# A nanobody against a Sphingobacterium YceI-like protein

The target is the lipid/polyisoprenoid-binding YceI-like domain-containing protein from Sphingobacterium.

Target sequence: MKTLFITCLALCVSHITLAQEAVNFKLNPEIGKLLRFNMFMKTDIDGPKSVIMDMNMKMEMLPAKKENENFTIENIIKTIKADINAEMMTVSYNSEEESTDETTKMIGEQLSRIINKKISSIVSEKGKTIDVNLPTSFVAQGFDASSFSKMSPTFPDNEVTPGESWESITEVNENPLFSTIEMTSTFLEENDEGYVIDIQGKMLHSSGEEIGTMKGSYTLDKQTHFTVASAIKTTIEVQGSTIISDVEMTVD

Starting nanobody, numbered sequentially along the chain: DVQLVESGGGLVQPGGSLRLSCAASGRTDYAYAMGWFRQAPGKEREFIGAINLKSGITYYALSEKGRFTISRDNSKNTLYLQMNSLRPEDTAVYYCAAGLGPIVPLEDAFDYWGQGTLVTVSS

Predicted complex (target, then binder):
């Protein structure tokens, strides 16, 4: 009698806890509030020759203004640590230290050109990148508009509950390998750290050929819906070579 | 697969100019960058510079002091190296290269290579 009653009560409680609140995702940063964050990037190129590149960047982000439901977001790279491991060569660059060898000086000169340079983006309240003013030095180092559109997920116009998904398309104009990212985003859960969004995507060449995949997650601040942490892996396969990129972002 | 063929090498006097060409064929629409290297007799292959194939933005080796210019035909299948104020120490085999990843000024970052074209700078 007592054991049967306890079992029935436990089942009722578990059914009650399945309901979760709907969220209308909209970016709502405090204008003028500087944010500091760290970005870790690892690129592994496994082709005829193998190259591994690690970059650690300390960055600042400023929501500079809001106009007509659009935000101007300013980003500045403050420091760079870069490690390049190739078959016959290892390079370690640190923007806060003097370089001692010729190859590190050469790489450091190129990378120093993106330090303290302002990147200005226009982003909708739904996280869609409308425009990026990307300095020439950034494109030269392999950055493109998608590098900054990946800092936030794109949000749907409707409310969503955990378990719901939506689709988005991003066009990439400065990358030679892929021109389009088709994304599926899923609201996974609300936890103590924030709202968790899962992403899975396809990376398309301009011919329409799928050449890669993207997968990862965002953790969003519950008040601003700004990204407080993200981890995204891309895998591109081209002409028998594999390029794997892991990008992690965390707010200080 | 990308196939690269250099041309335009030859004998030139000190102070002269020369333009090298690199004809690219095959799956060039999957390459990230193209660039130029050179190898003087008895020396290692040296990076000169590269171009991003989508944006057209060029990079040059830190040692490069503006005598060499990389450009691309808008038809997108030919890379050029314009060399000015040539010196005897510029005598080398010049190589065109293409890579699948972001530009790094290292030989190991480039996957496809031409056969090379000889440039001789001599009186």
């Amino acid at each position: 009698m007592k054991t049967l009653f306890i079992t029935c009560l436990a089942l009722c409680v578990s059914h009650i806890t399945l309901a979760q609140e709907a969220v209308n995702f909209k970016l709502n940063p405090e204008i003028g509030k500087l944010l500091r964050f760290n970005m870790f990037m690892k690129t592994d190129i496994d082709g005829p020759k193998s190259v591994i590149m690690d970059m650690n960047m300390k960055m600042e982000m400023l929501p500079a203004k809001k106009e007509n439901e659009n935000f101007t977001i300013e980003n500045i790279i403050k420091t760079i640590k870069a490690d390049i491991n190739a078959e016959m060569m290892t390079v370690s660059y640190n923007s806060e230290e003097e370089s001692t060898d010729e190859t590190t000086k050469m790489i450091g000169e190129q990378l120093s050109r993106i330090i303290n340079k302002k990147i200005s983006s226009i982003v909708s309240e739904k996280g869609k990148t409308i425009d990026v003013n990307l300095p020439t030095s950034f494109v030269a180092q392999g950055f493109d508009a998608s590098s900054f559109s990946k800092m936030s997920p794109t949000f749907p116009d409707n409310e969503v509950t955990p378990g719901e998904s939506w689709e988005s398309i991003t066009e990439v104009n400065e990358n030679p390998l892929f021109s389009t990212i088709e994304m599926t985003s899923t609201f996974l859960e609300e936890n103590d750290e924030g709202y968790v969004i899962d992403i899975q995507g396809k990376m398309l060449h301009s011919s329409g050929e799928e050449i890669g995949t993207m997968k990862g997650s965002y953790t969003l601040d519950k008040q601003t819906h700004f990204t407080v942490a993200s981890a995204i892996k891309t895998t591109i396969e081209v002409q028998g070579s594999t390029i794997i990129s892991d990008v992690e972002m965390t707010v200080d | 697969d990308v196939q690269l063929v250099e041309s335009g090498g030859g004998l030139v006097q000190p102070g002269g100019s020369l333009r090298l060409s690199c004809a690219a064929s095959g799956r060039t629409d999957y390459a990230y960058a193209m660039g130029w290297f050179r190898q003087a007799p008895g020396k290692e292959r040296e990076f000169i510079g590269a171009i991003n194939l989508k944006s057209g933005i060029t990079y040059y080796a830190l040692s490069e002091k503006g005598r060499f210019t990389i450009s691309r035909d808008n038809s997108k299948n030919t890379l050029y190296l314009q060399m000015n104020s040539l010196r005897p120490e510029d005598t080398a085999v010049y190589y065109c290269a293409a890579g699948l990843g972001p530009i790094v000024p290292l030989e190991d970052a480039f996957d496809y290579w031409g056969q090379g074209t000889l440039v001789t700078v001599s009186s």

All structures and effects on binding are computed rather than measured.

## 1. N52W/A109L

The N52W/A109L substitutions compromise predicted affinity relative to the starting design, which remains the reference, or best design so far. Originally, N52 in CDR2 grazes target V139, E174 and P176, and A109 in CDR3 grazes target V51. The bulkier variant cannot be placed reliably, leaving the cause unclear.

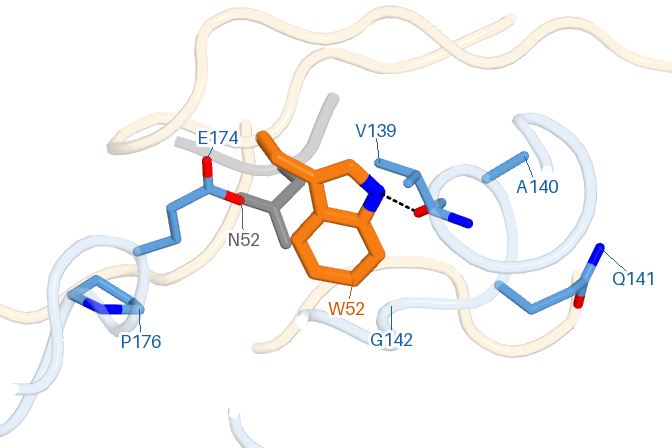
N52W, with the old side chain gray, the new one orange, and target residues including V139, E174 and P176 blue. Only one of the repeated predictions is pictured each time, with dashes for its possible hydrogen bonds; the text follows the consensus of the predictions, so the two can differ.

## 2. N52W

Following N52W alone, predicted binding is reduced. The binding geometry is again uncertain, but tryptophan is evidently unfavorable in this background even without L109.

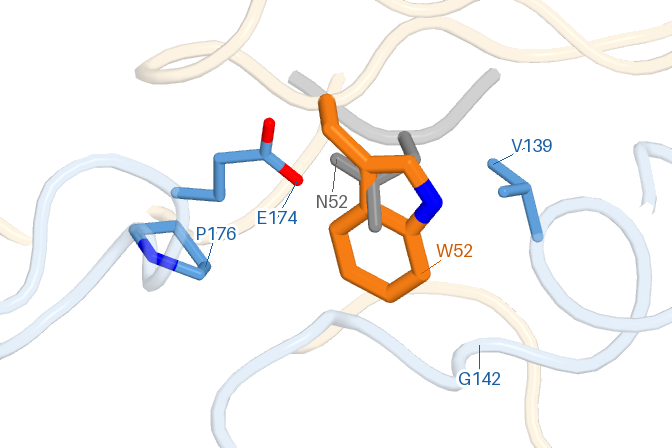
N52W beside target V139, G142, E174 and P176.

## 3. I103L/D111Q

Variant I103L/D111Q is modelled as an improved binder and becomes the reference. In CDR3, L103 reaches target F143, whereas isoleucine had no stable partner. Q111 gives up aspartate's packing against target P48 and only skims that region. The added hydrophobic contact is a plausible cause, although neither substitution is tested alone.

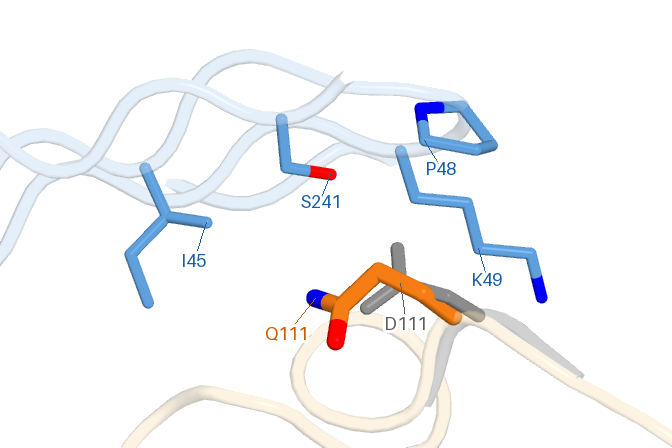
D111Q beside target I45, P48, K49 and S241.

## 4. Y30F/N52W/A109L

The Y30F/N52W/A109L substitutions greatly boost predicted affinity and are carried forward. Lacking the hydroxyl, F30 in CDR1 loses the hydrogen bond to target E209, along with packing against H205 and V238, but still meets Q239. W52 now lies against target A140, Q141 and G142, while L109 brushes a hydrophobic patch. Since N52W/A109L was unfavorable earlier, its effect probably depends on F30, the remodelled CDR3, or both.

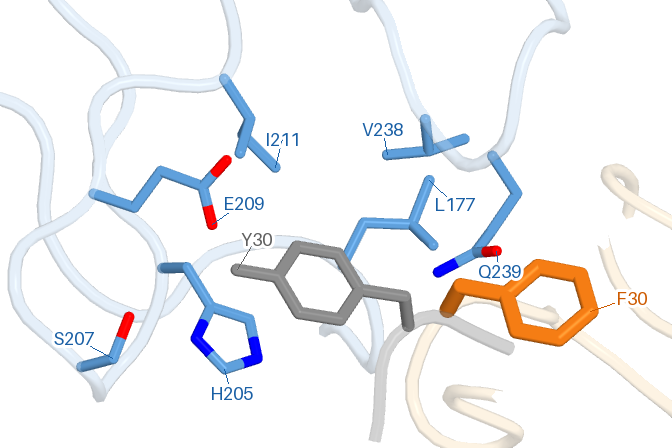
Y30F beside target H205, E209, V238 and Q239.

## 5. F30Y/I57V

Following F30Y/I57V, computed binding is reduced. Y30 recovers its hydrogen bond to target E209, while the shorter V57 in CDR2 keeps target A140 but loses V139. Either the lost packing matters or the hydroxyl does not repay the cost of leaving water; the pair cannot distinguish these possibilities.

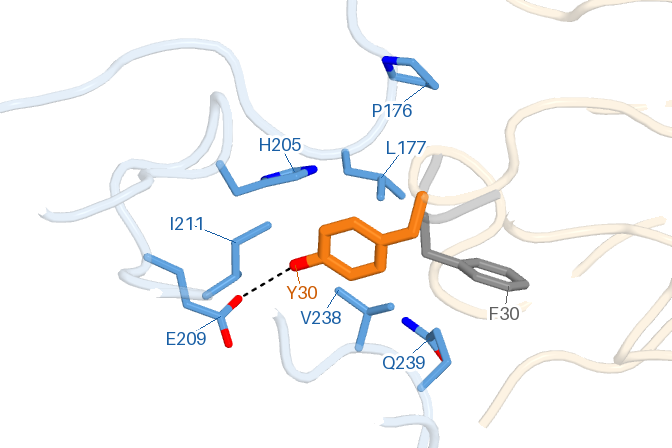
F30Y beside target H205, E209, I211, V238 and Q239.

## 6. R27E/I57R/Y59R

Variant R27E/I57R/Y59R is predicted to be a severely compromised binder. In the reference, R27 forms a salt bridge with target E209, I57 covers target V139 and A140, and Y59 rests on target Q110 and R113. No dependable pose emerges, but like charges near E209 and R113, and a charge on a nonpolar patch, could each contribute.

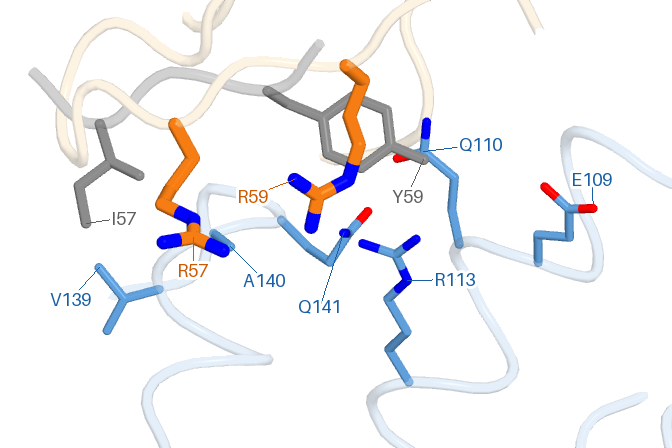
Y59R and I57R beside target Q110, R113, V139 and A140.

## 7. G101S

The G101S substitution boosts predicted affinity and joins the reference. Glycine only grazes target I45, whereas serine sits against M53 on a target strand. The small side chain may fill a gap and restrain CDR3. Hydrogen bonds also appear elsewhere, including one from binder Y59 to the backbone of target Q110.

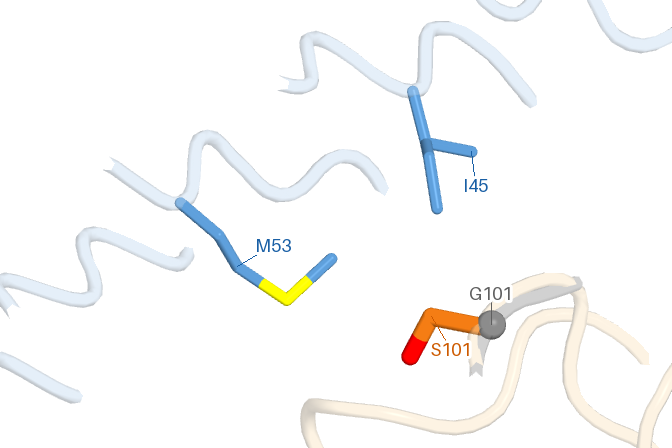
G101S beside target I45 and M53.

## 8. Y32H/W52H/Y112D

Following Y32H/W52H/Y112D, modelled binding is sharply reduced. H32 still meets target P176 and L177 but loses the hydrogen bond to N175. H52 gives up tryptophan's packing and its hydrogen bond to the target A140 backbone. D112 finds no lasting partner, whereas tyrosine packed against target P48 and Q239 and hydrogen-bonded to S241 and nearby backbone. The large aromatics probably supply reach that their replacements lack.

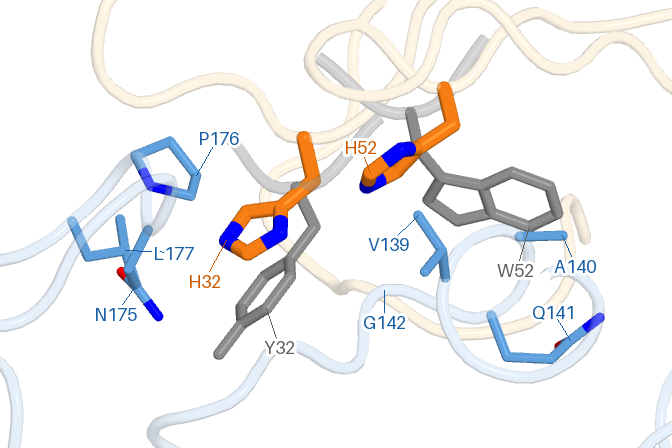
Y32H and W52H beside target V139, A140, N175, P176 and L177.

## 9. K54S/Q111H

Variant K54S/Q111H is computed to be a much poorer binder. The long K54 side chain lies along the target's E174–P176 loop, which serine scarcely reaches. H111 keeps contact with target I45 but loses glutamine's hydrogen bond to the K49 backbone. Either loss may contribute.

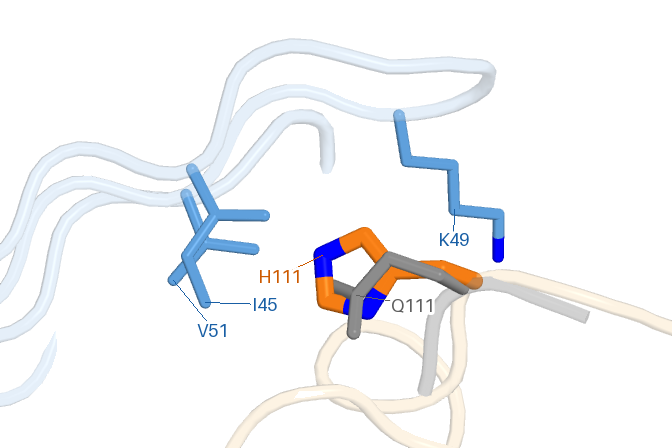
Q111H beside target I45, K49 and V51.

## 10. R27N/F110Y/Q111D

The R27N/F110Y/Q111D substitutions largely spare predicted affinity, and the reference stands. N27 forfeits the salt bridge to target E209, and either ring at binder position 110 only skims target K49. D111 trades target I45 for P48 while preserving the hydrogen bond to the K49 backbone. Barring compensation, the salt bridge appears dispensable.

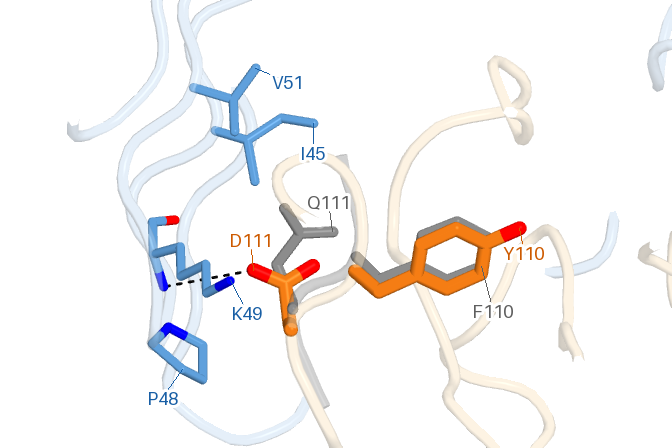
Q111D and F110Y beside target I45, P48, K49 and V51.

## 11. Y32L/Y59T/D108E

Following Y32L/Y59T/D108E, predicted binding falls steeply. L32 loses target N175 and L177, while T59 loses target R113 and the hydrogen bond to Q110. E108 retains aspartate's charge yet loses the salt bridge to target K49 and packing against M89, suggesting that side-chain length matters here.

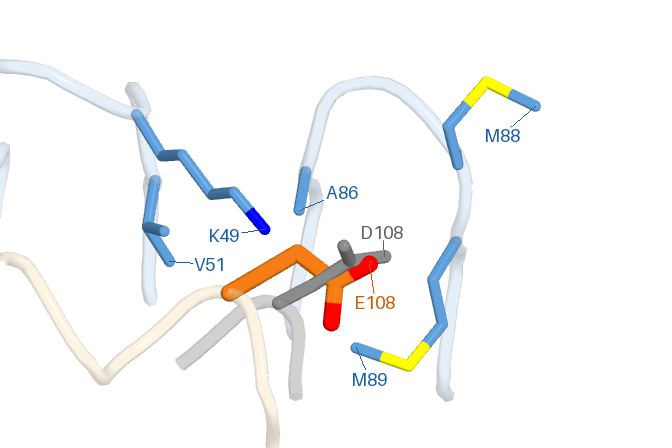
D108E beside target K49, A86, M88 and M89.

## 12. A31P/K54H/L103T

Variant A31P/K54H/L103T is modelled as a far weaker binder. Without a credible pose, explanations are tentative. Proline may distort CDR1 near target P176 and L177, histidine may not follow the target's E174–P176 loop as lysine does, and threonine is smaller and more polar than the leucine that meets target M53 and L111.

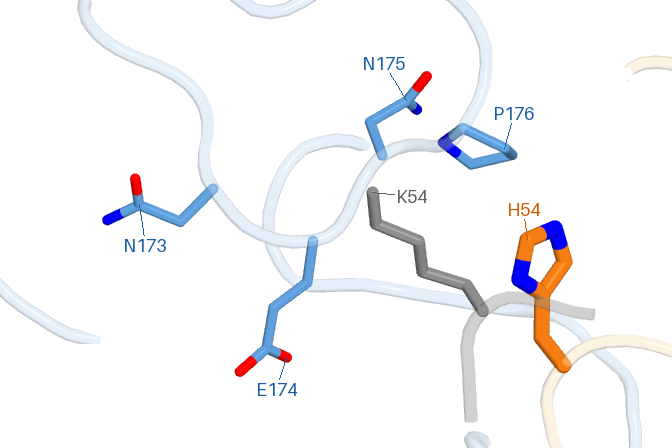
K54H beside target N173, E174, N175 and P176.

## 13. F30G/D108I

The F30G/D108I substitutions severely compromise expected affinity. The variant's placement is unresolved, but glycine removes the ring that rests on target Q239, and isoleucine cannot replace aspartate's salt bridge to target K49.

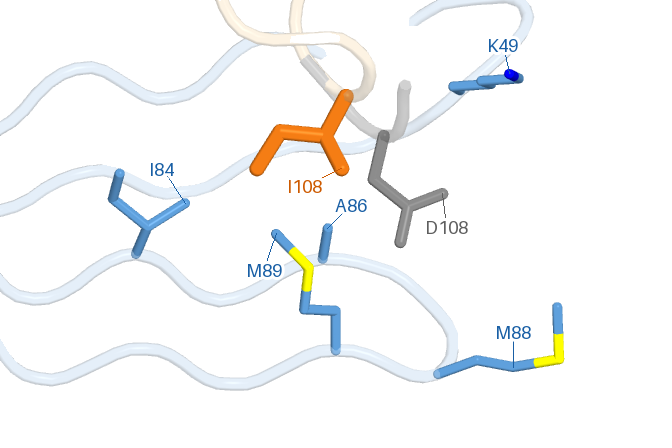
D108I beside target K49, I84, A86 and M89.

## 14. F30I/A31M

Following F30I/A31M, computed binding is reduced. I30 adds target L177, H205 and V238 to the existing Q239 contact, while M31, like alanine, only grazes target P176. These contacts do not explain the decline, although binder R27, D29 and K54 lose interactions elsewhere.

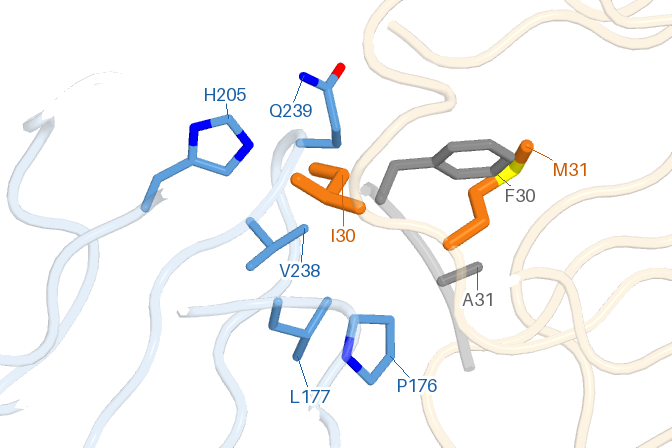
F30I and A31M beside target P176, L177, H205, V238 and Q239.

## 15. W52V/P102H

Variant W52V/P102H is predicted to be a greatly compromised binder. Valine loses tryptophan's hold on target Q110 and A140. H102 still meets target Q141 and G142, but its backbone no longer hydrogen-bonds to Q110. Proline's rigidity may help orient this part of CDR3.

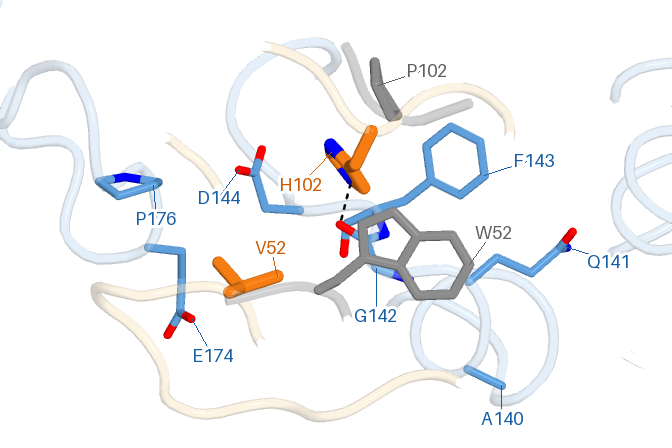
P102H and W52V beside target A140, Q141, G142 and F143.

## 16. D108W/Y112M

The D108W/Y112M substitutions sharply lower predicted affinity. No reliable complex emerges. Tryptophan removes the charge facing target K49 and may crowd A86 and M89, while methionine lacks the ring and hydroxyl that tyrosine presents to target P48, Q239 and S241.

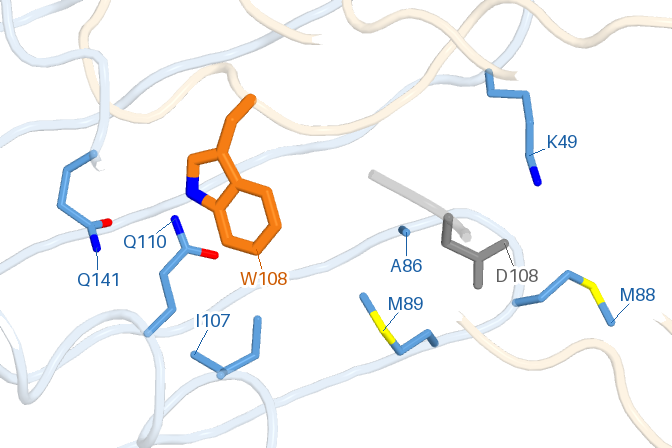
D108W, laid onto the reference pose, beside target K49, A86, M88 and M89.

## What the predictions favor

The best design is variant 7, which carries Y30F/N52W/G101S/I103L/A109L/D111Q. It has a confidently modelled interface and is predicted to bind far better than the starting nanobody.

Final sequence: DVQLVESGGGLVQPGGSLRLSCAASGRTDFAYAMGWFRQAPGKEREFIGAIWLKSGITYYALSEKGRFTISRDNSKNTLYLQMNSLRPEDTAVYYCAAGLSPLVPLEDLFQYWGQGTLVTVSS

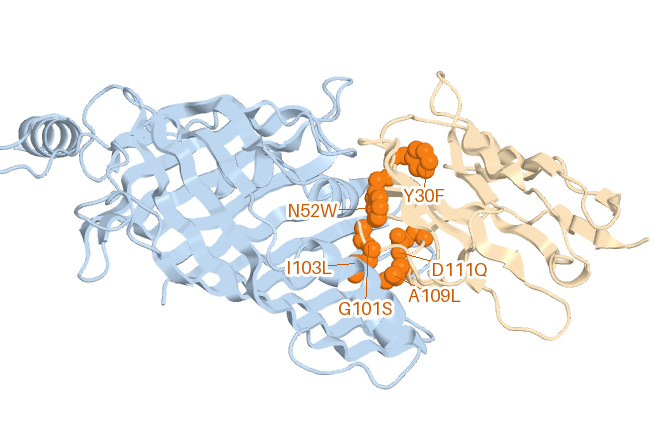
The final complex, with the target pale blue, the binder pale orange and side chains that differ from the start as orange spheres.

The predictions favor a largely nonpolar CDR3 stretch from L100 to L106, laid against target I45, M53, M89 and the helix bearing M106, I107 and L111. Within it they favor leucine at 103, proline at 102 and serine at 101, the only gain traced to a single substitution. Polar anchors follow: a short acid at 108 for target K49, glutamine or aspartate at 111 for that residue's backbone, and tyrosine at 112 for target Q239 and S241.

In the other binder loops, the preferred residues are aromatic F30, Y32 and Y59, nonpolar I57 and long-chained K54. W52 is favored only alongside the other retained substitutions. Most of these preferences are inferred from combined changes.

The models disfavor shrinking the aromatics, placing arginines at 57 and 59, and lengthening or neutralizing D108. Extra contacts at binder position 30 do not by themselves signal better predicted binding.